Fitting a Nanobody to a KH Domain Protein from Bdellovibrio

A surface that mixes charge with hydrocarbon poses a problem for any binder. Nonpolar side chains gain from being covered, but charged groups give up water at a cost unless they find a partner. The site considered here, on a KH domain-containing protein from Bdellovibrio, presented both, with arginines and glutamates in its loops and helices and with leucine and valine on its strands. All structures and outcomes below were computed by a model, and none was measured.

Target sequence: MSTKFPVVIKRVLKADSDSLPTEPLTPVRDPQTQDLARKQILEIINFALKKLVSQPEKTEAEIQIGERTTLFVINTIQTDFGRILGSGGKTIGSLRTLVTAMAANQGIRAVVQIANEESYFLNKNHGK

Starting nanobody sequence: EVQLVESGGGLVQAGGSLRLSCVASGITLSTYGLAWYRQPPGNERDWVATIFYDDGFYADSVKGRFTVSRDNAKNTLYLQMNSLEPEDTATYYCWDYDNKIWGQGTLVTVSS

Folding the sequences together gives this model.
């Protein structure tokens, strides 16, 4: 229990503590507003990717929309998979966390996937 | 031992149905993403379906016929395959996006 009282009543019982938009003026189901948000998130993803990879010109994400989920698919060359994954998957994990938060702020459930990531691990396992 | 084991494959007539299972042992299946792939005889391994959380994504060739699902309590991924065609003949593999591992495969043969 906190011993400090917020004199300004910054935690008064109204829903001002939510980090998501507390009063969305646009419907969360407005497809056009959501499409704009998806494109803005895609731009952020692409910018981050180009700072992580060795060949930015061969790296680009795209969007696929499912029933309830927006999928951001990263296309890159196999030699850059490790750069995007990071040690123990921590780099891709951090990117997923950030994208999830940005998308949720706009009423979108988002997923980030590296295209053909599975083949990277198939080839790596043959060296046994 | 950590592994994924597929089952439910077999011989089926065209138009028939099969349900494949992929059970993890020694580890918990990813809650994030799981996929099915297939490798037709003499060909490359092709993507079939992915489930992210509870939302399924499908290759065009199987859309409307296949359904991917999961049962977290049973640590199992499923693929319901309906209206099977001879072109669906392949070894089917499961893939776990978080654990970065493949299953060993289950053979599906669809005869005309």
């Amino acid at each position: 229990m906190s011993t400090k009282f917020p004199v300004v009543i910054k935690r008064v019982l109204k829903a001002d503590s939510d980090s998501l938009p507390t009063e969305p003026l646009t419907p969360v189901r407005d497809p056009q507003t959501q499409d704009l948000a998806r494109k803005q998130i895609l731009e952020i993803i692409n910018f981050a990717l180009k700072k992580l990879v060795s060949q930015p010109e061969k790296t680009e994400a795209e969007i696929q929309i499912g029933e309830r989920t927006t999928l951001f698919v990263i296309n890159t060359i196999q030699t850059d998979f490790g750069r995007i994954l990071g040690s123990g998957g921590k780099t891709i994990g951090s990117l997923r966390t950030l994208v999830t938060a940005m998308a949720a702020n706009q009423g979108i459930r988002a997923v980030v996937q590296i295209a053909n990531e599975e083949s990277y691990f198939l080839n790596k396992n043959h060296g046994k | 031992e950590v592994q994924l084991v597929e089952s439910g494959g077999g011989l089926v007539q065209a138009g028939g149905s099969l349900r494949l299972s992929c059970v993890a042992s020694g580890i918990t299946l990813s809650t994030y993403g799981l996929a099915w792939y297939r490798q037709p005889p003499g060909n490359e391994r092709d993507w079939v379906a992915t489930i992210f959380y509870d939302d399924g994504f499908y290759a065009d060739s199987v859309k409307g016929r296949f359904t991917v699902s999961r049962d977290n309590a049973k640590n199992t991924l499923y693929l319901q395959m309906n209206s099977l065609e001879p072109e669906d003949t392949a070894t089917y593999y499961c893939w776990d996006y978080d654990n970065k591992i493949w299953g060993q495969g289950t053979l599906v043969t669809v005869s005309s």

Residues are numbered sequentially along each chain, without an antibody numbering scheme. At the start, the nanobody's CDR2 lay against the target's strands and neighbouring loops, while CDR3 and part of the framework met the helix bearing the target's E118. Each trial applied one or more swaps to the parent, meaning the best design up to that point, and was compared with it.

Trial 1 made the swap D54L in CDR2, and predicted binding got worse. In the parent, D54 formed salt bridges with the target's loop residues R68 and R109. Leucine is of similar size but offers arginine no opposite charge, which probably explained the loss. The variant had no reliable pose from which to read new contacts.

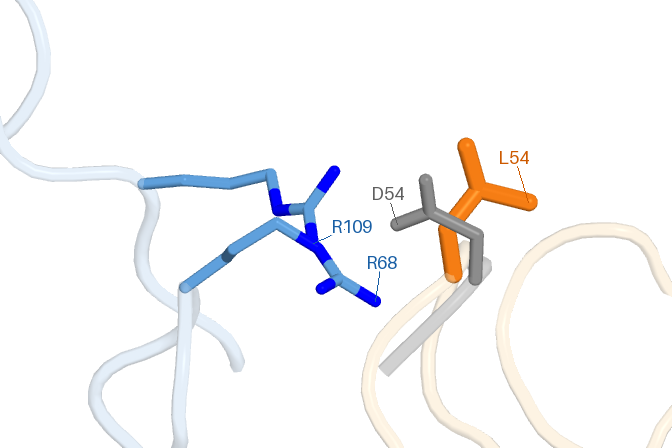
D54L beside the target's R68 and R109, with the variant laid onto the parent's pose, the old side chain gray, the new one orange and target residues blue. Throughout, dashed lines are the polar contacts of just the one model drawn; the discussion ignores those that don't recur across predictions.

With Y32I, Y53R and W95I introduced in trial 2, predicted affinity fell. Y32 in CDR1 had lain against the target's R96 and V111, hydrogen bonding to R96 and the backbone of V112. Y53 in CDR2 had covered the target's R109 and V111, and W95 in CDR3 its E118 and F121. The swaps removed aromatic surface throughout and risked setting arginine against arginine, but the model could not place the variant with confidence, and no single swap could be blamed.

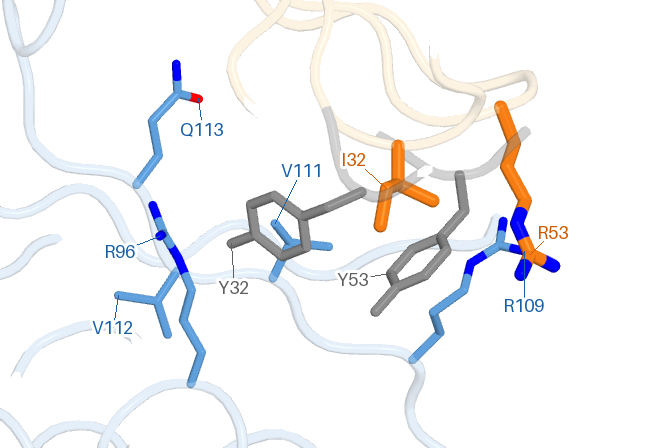
Y32I and Y53R with the target's R96, R109, V111, V112 and Q113.

When the binder took on D54S in trial 3, its predicted engagement with the target was impaired. Serine can hydrogen bond, but it is short and neutral and cannot reproduce the salt bridges to the target's R68 and R109. Although the pose was uncertain, the result suggested that polarity alone was insufficient.

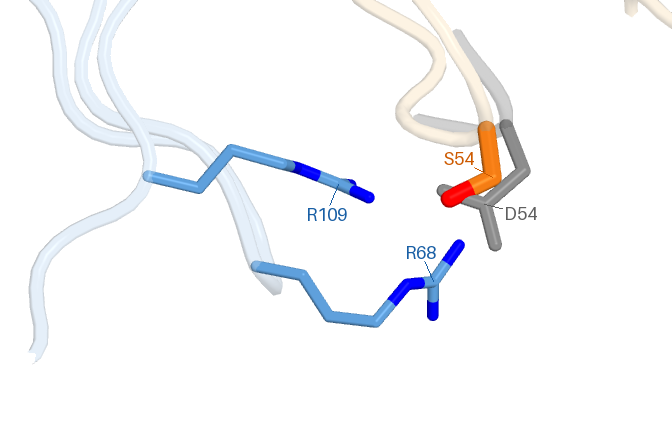
D54S, laid onto the parent's pose, beside the target's R68 and R109.

Trial 4 combined F52W, D55K and Y97S, and the variant was predicted to bind more loosely. In CDR2, F52 had rested on the target's strand residues L71, V111 and Q113, while D55 hydrogen bonded to the backbone of its R68 and T69 and to the T69 side chain. Y97 in CDR3 had hydrogen bonded to the target's Q113. Lysine might have relieved the repulsion between D55 and the target's E67, but it cannot accept hydrogen bonds as aspartate does. Tryptophan added bulk and serine lost reach. Without a dependable pose, these effects could not be separated.

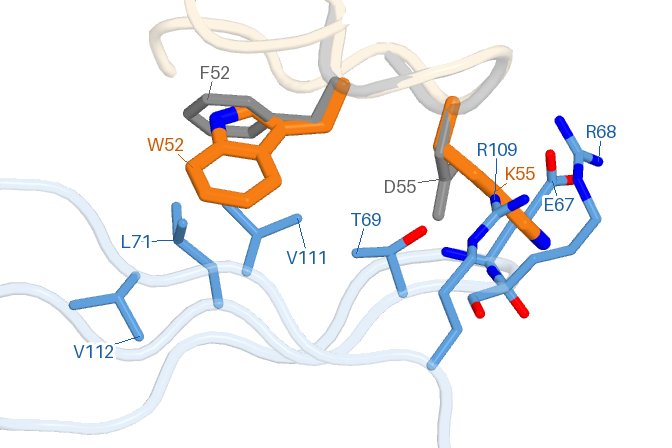
F52W and D55K, laid onto the parent's pose, near the target's E67, R68, T69, L71 and V111.

For D54N, in trial 5, predicted binding got worse, and no clear pose emerged. Asparagine keeps nearly the shape of aspartate while removing its charge, so this was a close test of the pairing with the target's R68 and R109. Together with leucine and serine, it pointed to negative charge as the property that mattered in this arrangement.

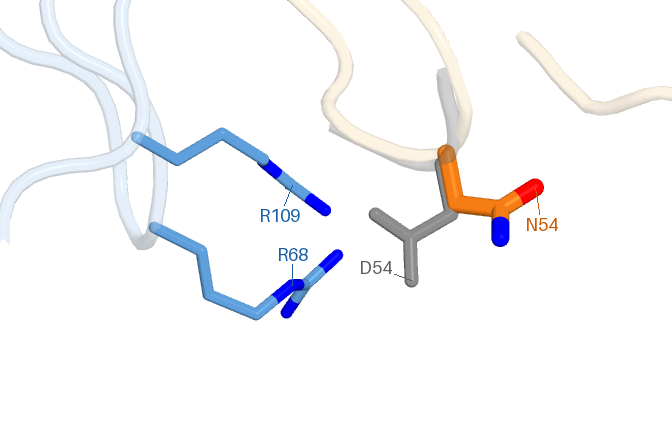
D54N, laid onto the parent's pose, with the target's R68 and R109.

Trial 6 introduced F52M, Y97L and K100Q, and computed affinity fell. The swaps removed the ring lying on the target's L71, V111 and Q113, the hydroxyl bonded to Q113, and the CDR3 charge that formed a salt bridge with the target's E117. K100 had also sat near the like-charged R96 of the target, but any relief there evidently did not compensate. The new pose was unresolved, as was each swap's share of the loss.

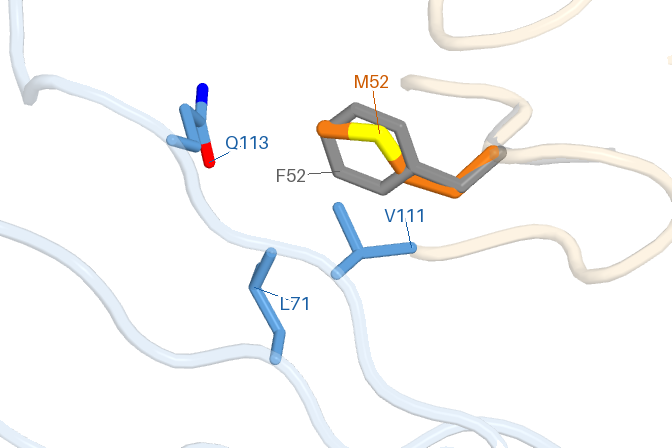
F52M, laid onto the parent's pose, with the target's L71, V111 and Q113.

With W95F in trial 7, the binder's predicted engagement was about the same as the parent's. Phenylalanine lay against the target's E118 and F121 just as tryptophan had, suggesting that the smaller ring supplied enough surface. The swap was not carried forward.

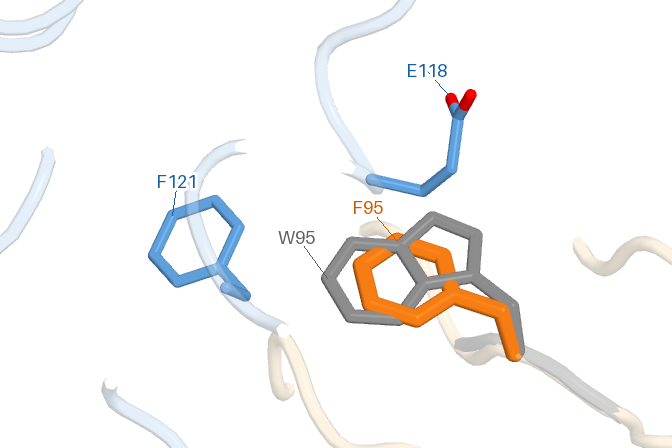
W95F with the target's E118 and F121, the parent laid onto the variant's pose.

Trial 8 paired T31E in CDR1 with N99R in CDR3, and the variant was predicted to bind more tightly. Neither position touched the target consistently before or after, although the binder's W95 gained contact with the target's E117. Longer-range electrostatics or a change in loop conformation might have contributed, but the contacts did not establish a cause. Both swaps passed into the new parent.

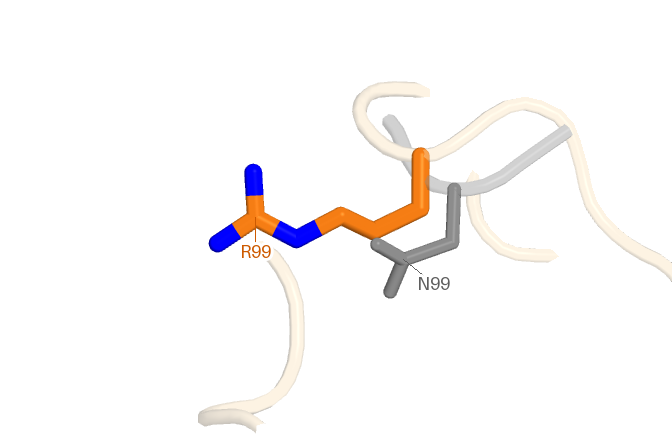
N99R, with no target residue close enough to be drawn.

When it came to F52V and W95N, in trial 9, predicted binding got worse. Valine has less reach than the ring that spanned the target's L71, V111 and Q113, and asparagine offers little of the surface that W95 had laid against E117, E118 and F121 of the target. Lost packing at either position was a plausible cause, though the variant's placement was uncertain.

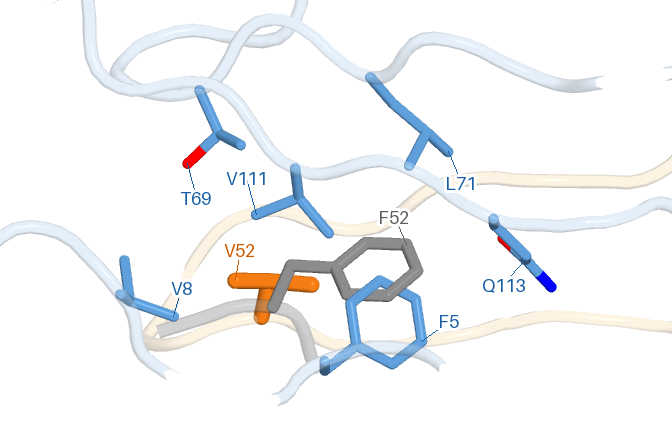
F52V among the target's T69, L71, V111 and Q113.

With D54T and F57Y introduced in trial 10, predicted affinity fell sharply. Threonine gave up the salt bridges to the target's R68 and R109, while tyrosine added a hydroxyl to a CDR2 ring that had rested on the target's G66. The earlier swaps at position 54 made lost charge a likely contributor. The effect of F57Y remained unknown, since it was not isolated and no trustworthy pose was found.

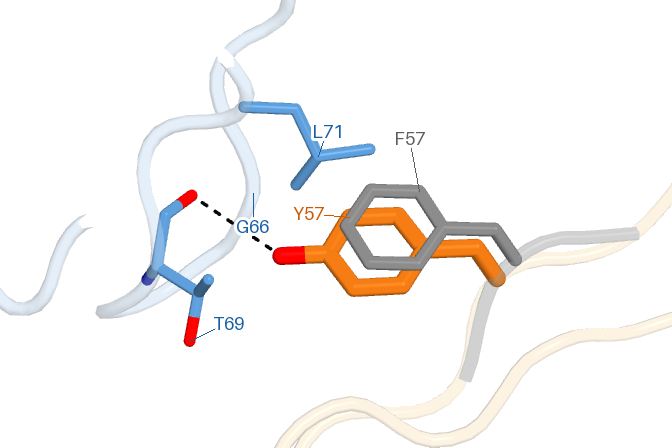
F57Y near the target's G66, T69 and L71.

Once the binder took on Y32N in trial 11, its predicted engagement was impaired. In this parent, Y32 only grazed the target's R96, and the variant could not be placed reliably. So light a contact did little to explain the loss, and the ring may have helped indirectly in this particular arrangement.

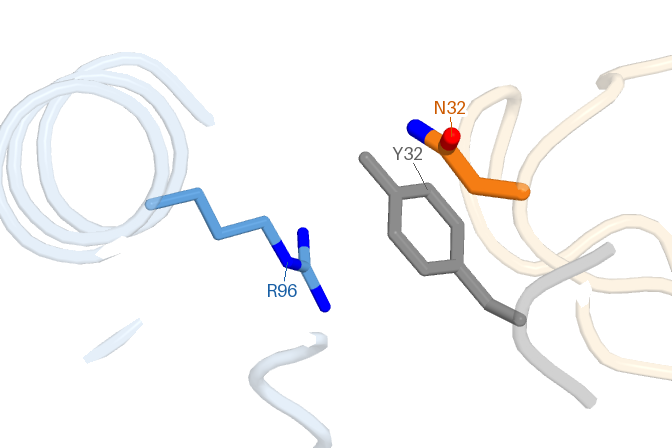
Y32N beside the target's R96.

Trial 12 combined D54N, F57S and D98E, and the variant was predicted to bind far more loosely, with no settled pose. It lost the charge facing the target's R68 and R109 and the ring on its G66, and it lengthened a CDR3 acid that had only brushed the target's R96. D54N had already been unfavourable alone in an earlier parent, while the other swaps could not be judged separately.

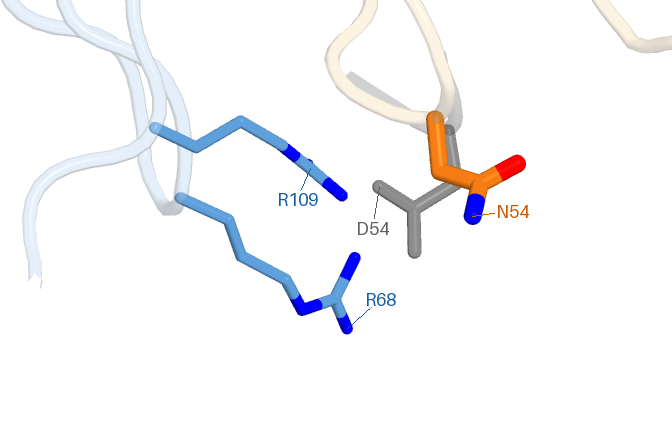
D54N, laid onto the parent's pose, near the target's R68 and R109.

For Y53F, in trial 13, predicted binding got worse. The ring still lay on the target's R109 and V111, but elsewhere the binder's K100 lost its packing against the target's E117. The missing hydroxyl may have subtly affected how the binder sat, although the local contacts offered no explanation.

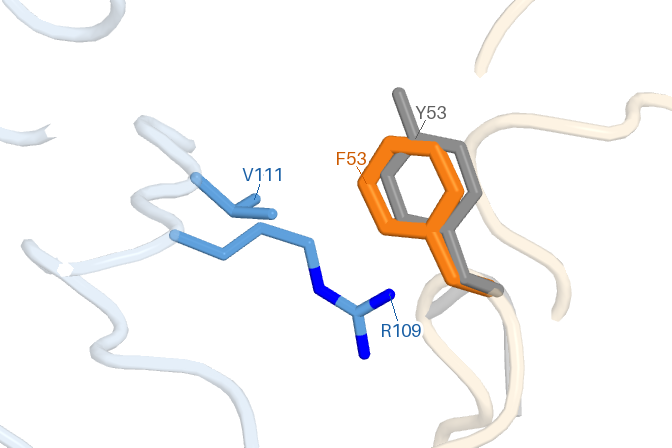
Y53F with the target's R109 and V111, the parent laid onto the variant's pose.

With F52L introduced in trial 14, modelled affinity fell. Leucine kept contact with the target's V111 but lost L71 and Q113, and the binder shifted. In this parent, the flat ring apparently covered the strands better than a branched side chain could.

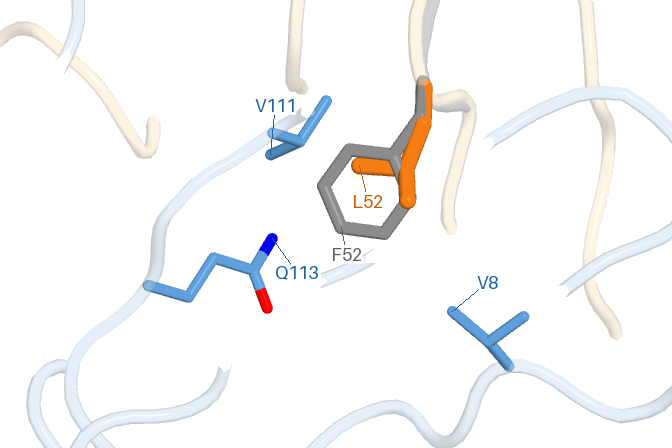
F52L with the target's V8, V111 and Q113, the parent laid onto the variant's pose.

When the binder took on F52M, W95F and Y97K in trial 15, its predicted engagement was greatly enhanced. M52 touched only the target's V111, and F95 only its E118. K97, replacing a tyrosine that had rested on the target's Q113, lightly brushed Q113 and E118. These sparser contacts did not explain the gain, but the binder had adopted a different pose, which may have fitted better overall. A positive charge near E118 could have helped, though K97 showed no salt bridge. W95F had been neutral alone and F52M had appeared in an unfavourable combination, so the credit belonged to the set, which was carried into the new parent.

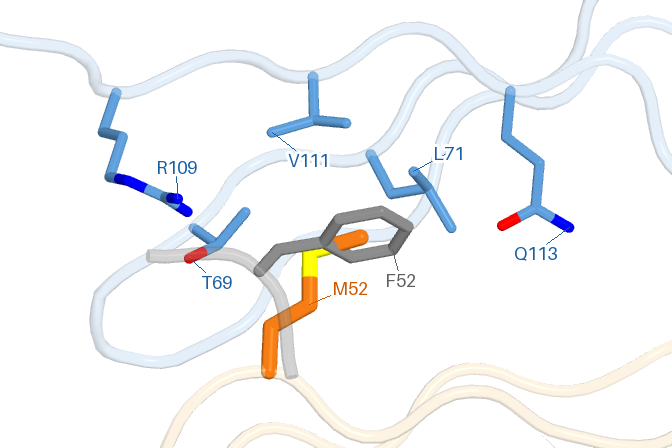
F52M with the target's T69, L71, R109, V111 and Q113.

Trial 16 applied Y32N to this parent, and the variant was predicted to bind more tightly. Y32 had been just within reach of the target's R109, whereas N32 made no lasting contact. The new pose may have had no use for a bulky ring there, but the contacts left the cause open. The swap was retained, and its contrast with trial 11 showed that one substitution could have opposite effects in different parents.

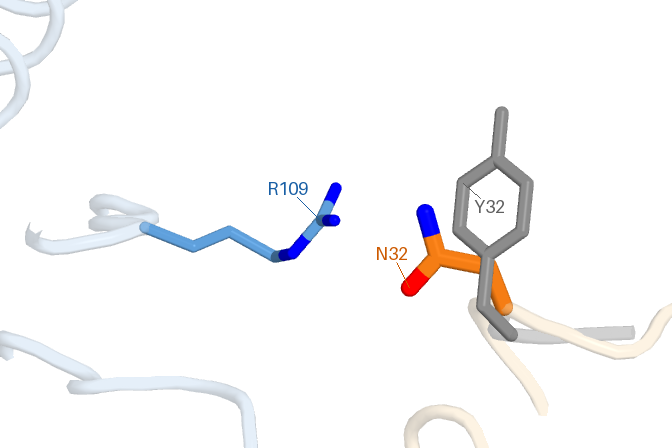
Y32N near the target's R109.

The design from trial 16 was the best overall. It carried T31E, Y32N, F52M, W95F, Y97K and N99R, had a confidently modelled interface, and was predicted to bind far better than the starting nanobody.

Final nanobody sequence: EVQLVESGGGLVQAGGSLRLSCVASGITLSENGLAWYRQPPGNERDWVATIMYDDGFYADSVKGRFTVSRDNAKNTLYLQMNSLEPEDTATYYCFDKDRKIWGQGTLVTVSS

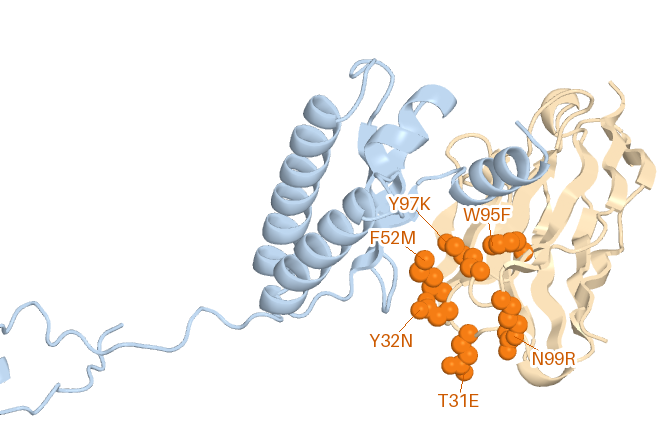
The final complex, with the target pale blue, the binder pale orange and the side chains that differ from the start shown as orange spheres.

The predictions favoured a binder that covered the target's strands with nonpolar side chains and met its polar groups with suitable partners. In the final pose, the binder's M52 lay on V111, W47 on V73, Q113 and A115, and F57 on L71 and the stretch around G66. Its Y53 rested on the target's R68, and D55 hydrogen bonded to the backbone from E67 to T69. Framework residues added hydrogen bonds, from D46 and the W47 backbone to the target's N116 and from T50 to its Q113. At the helix, the modelled preference was for aromatic surface with a positive charge beside it: the binder's Y37, F95 and W102 lay against E118, K100 formed a salt bridge with it, and R45 and W102 covered the target's L122. Many of these binder positions were never varied, so their roles were inferred from structure alone.

The predictions argued against neutralizing D54 while it faced the target's R68 and R109, and against making Y53F or F52L alone. Those lessons came from the earlier pose, however, and D54 was not among the final contacts. What the predictions favoured most was the combination of M52, F95 and K97, followed by the smaller, polar N32 once the binder had moved into its new pose.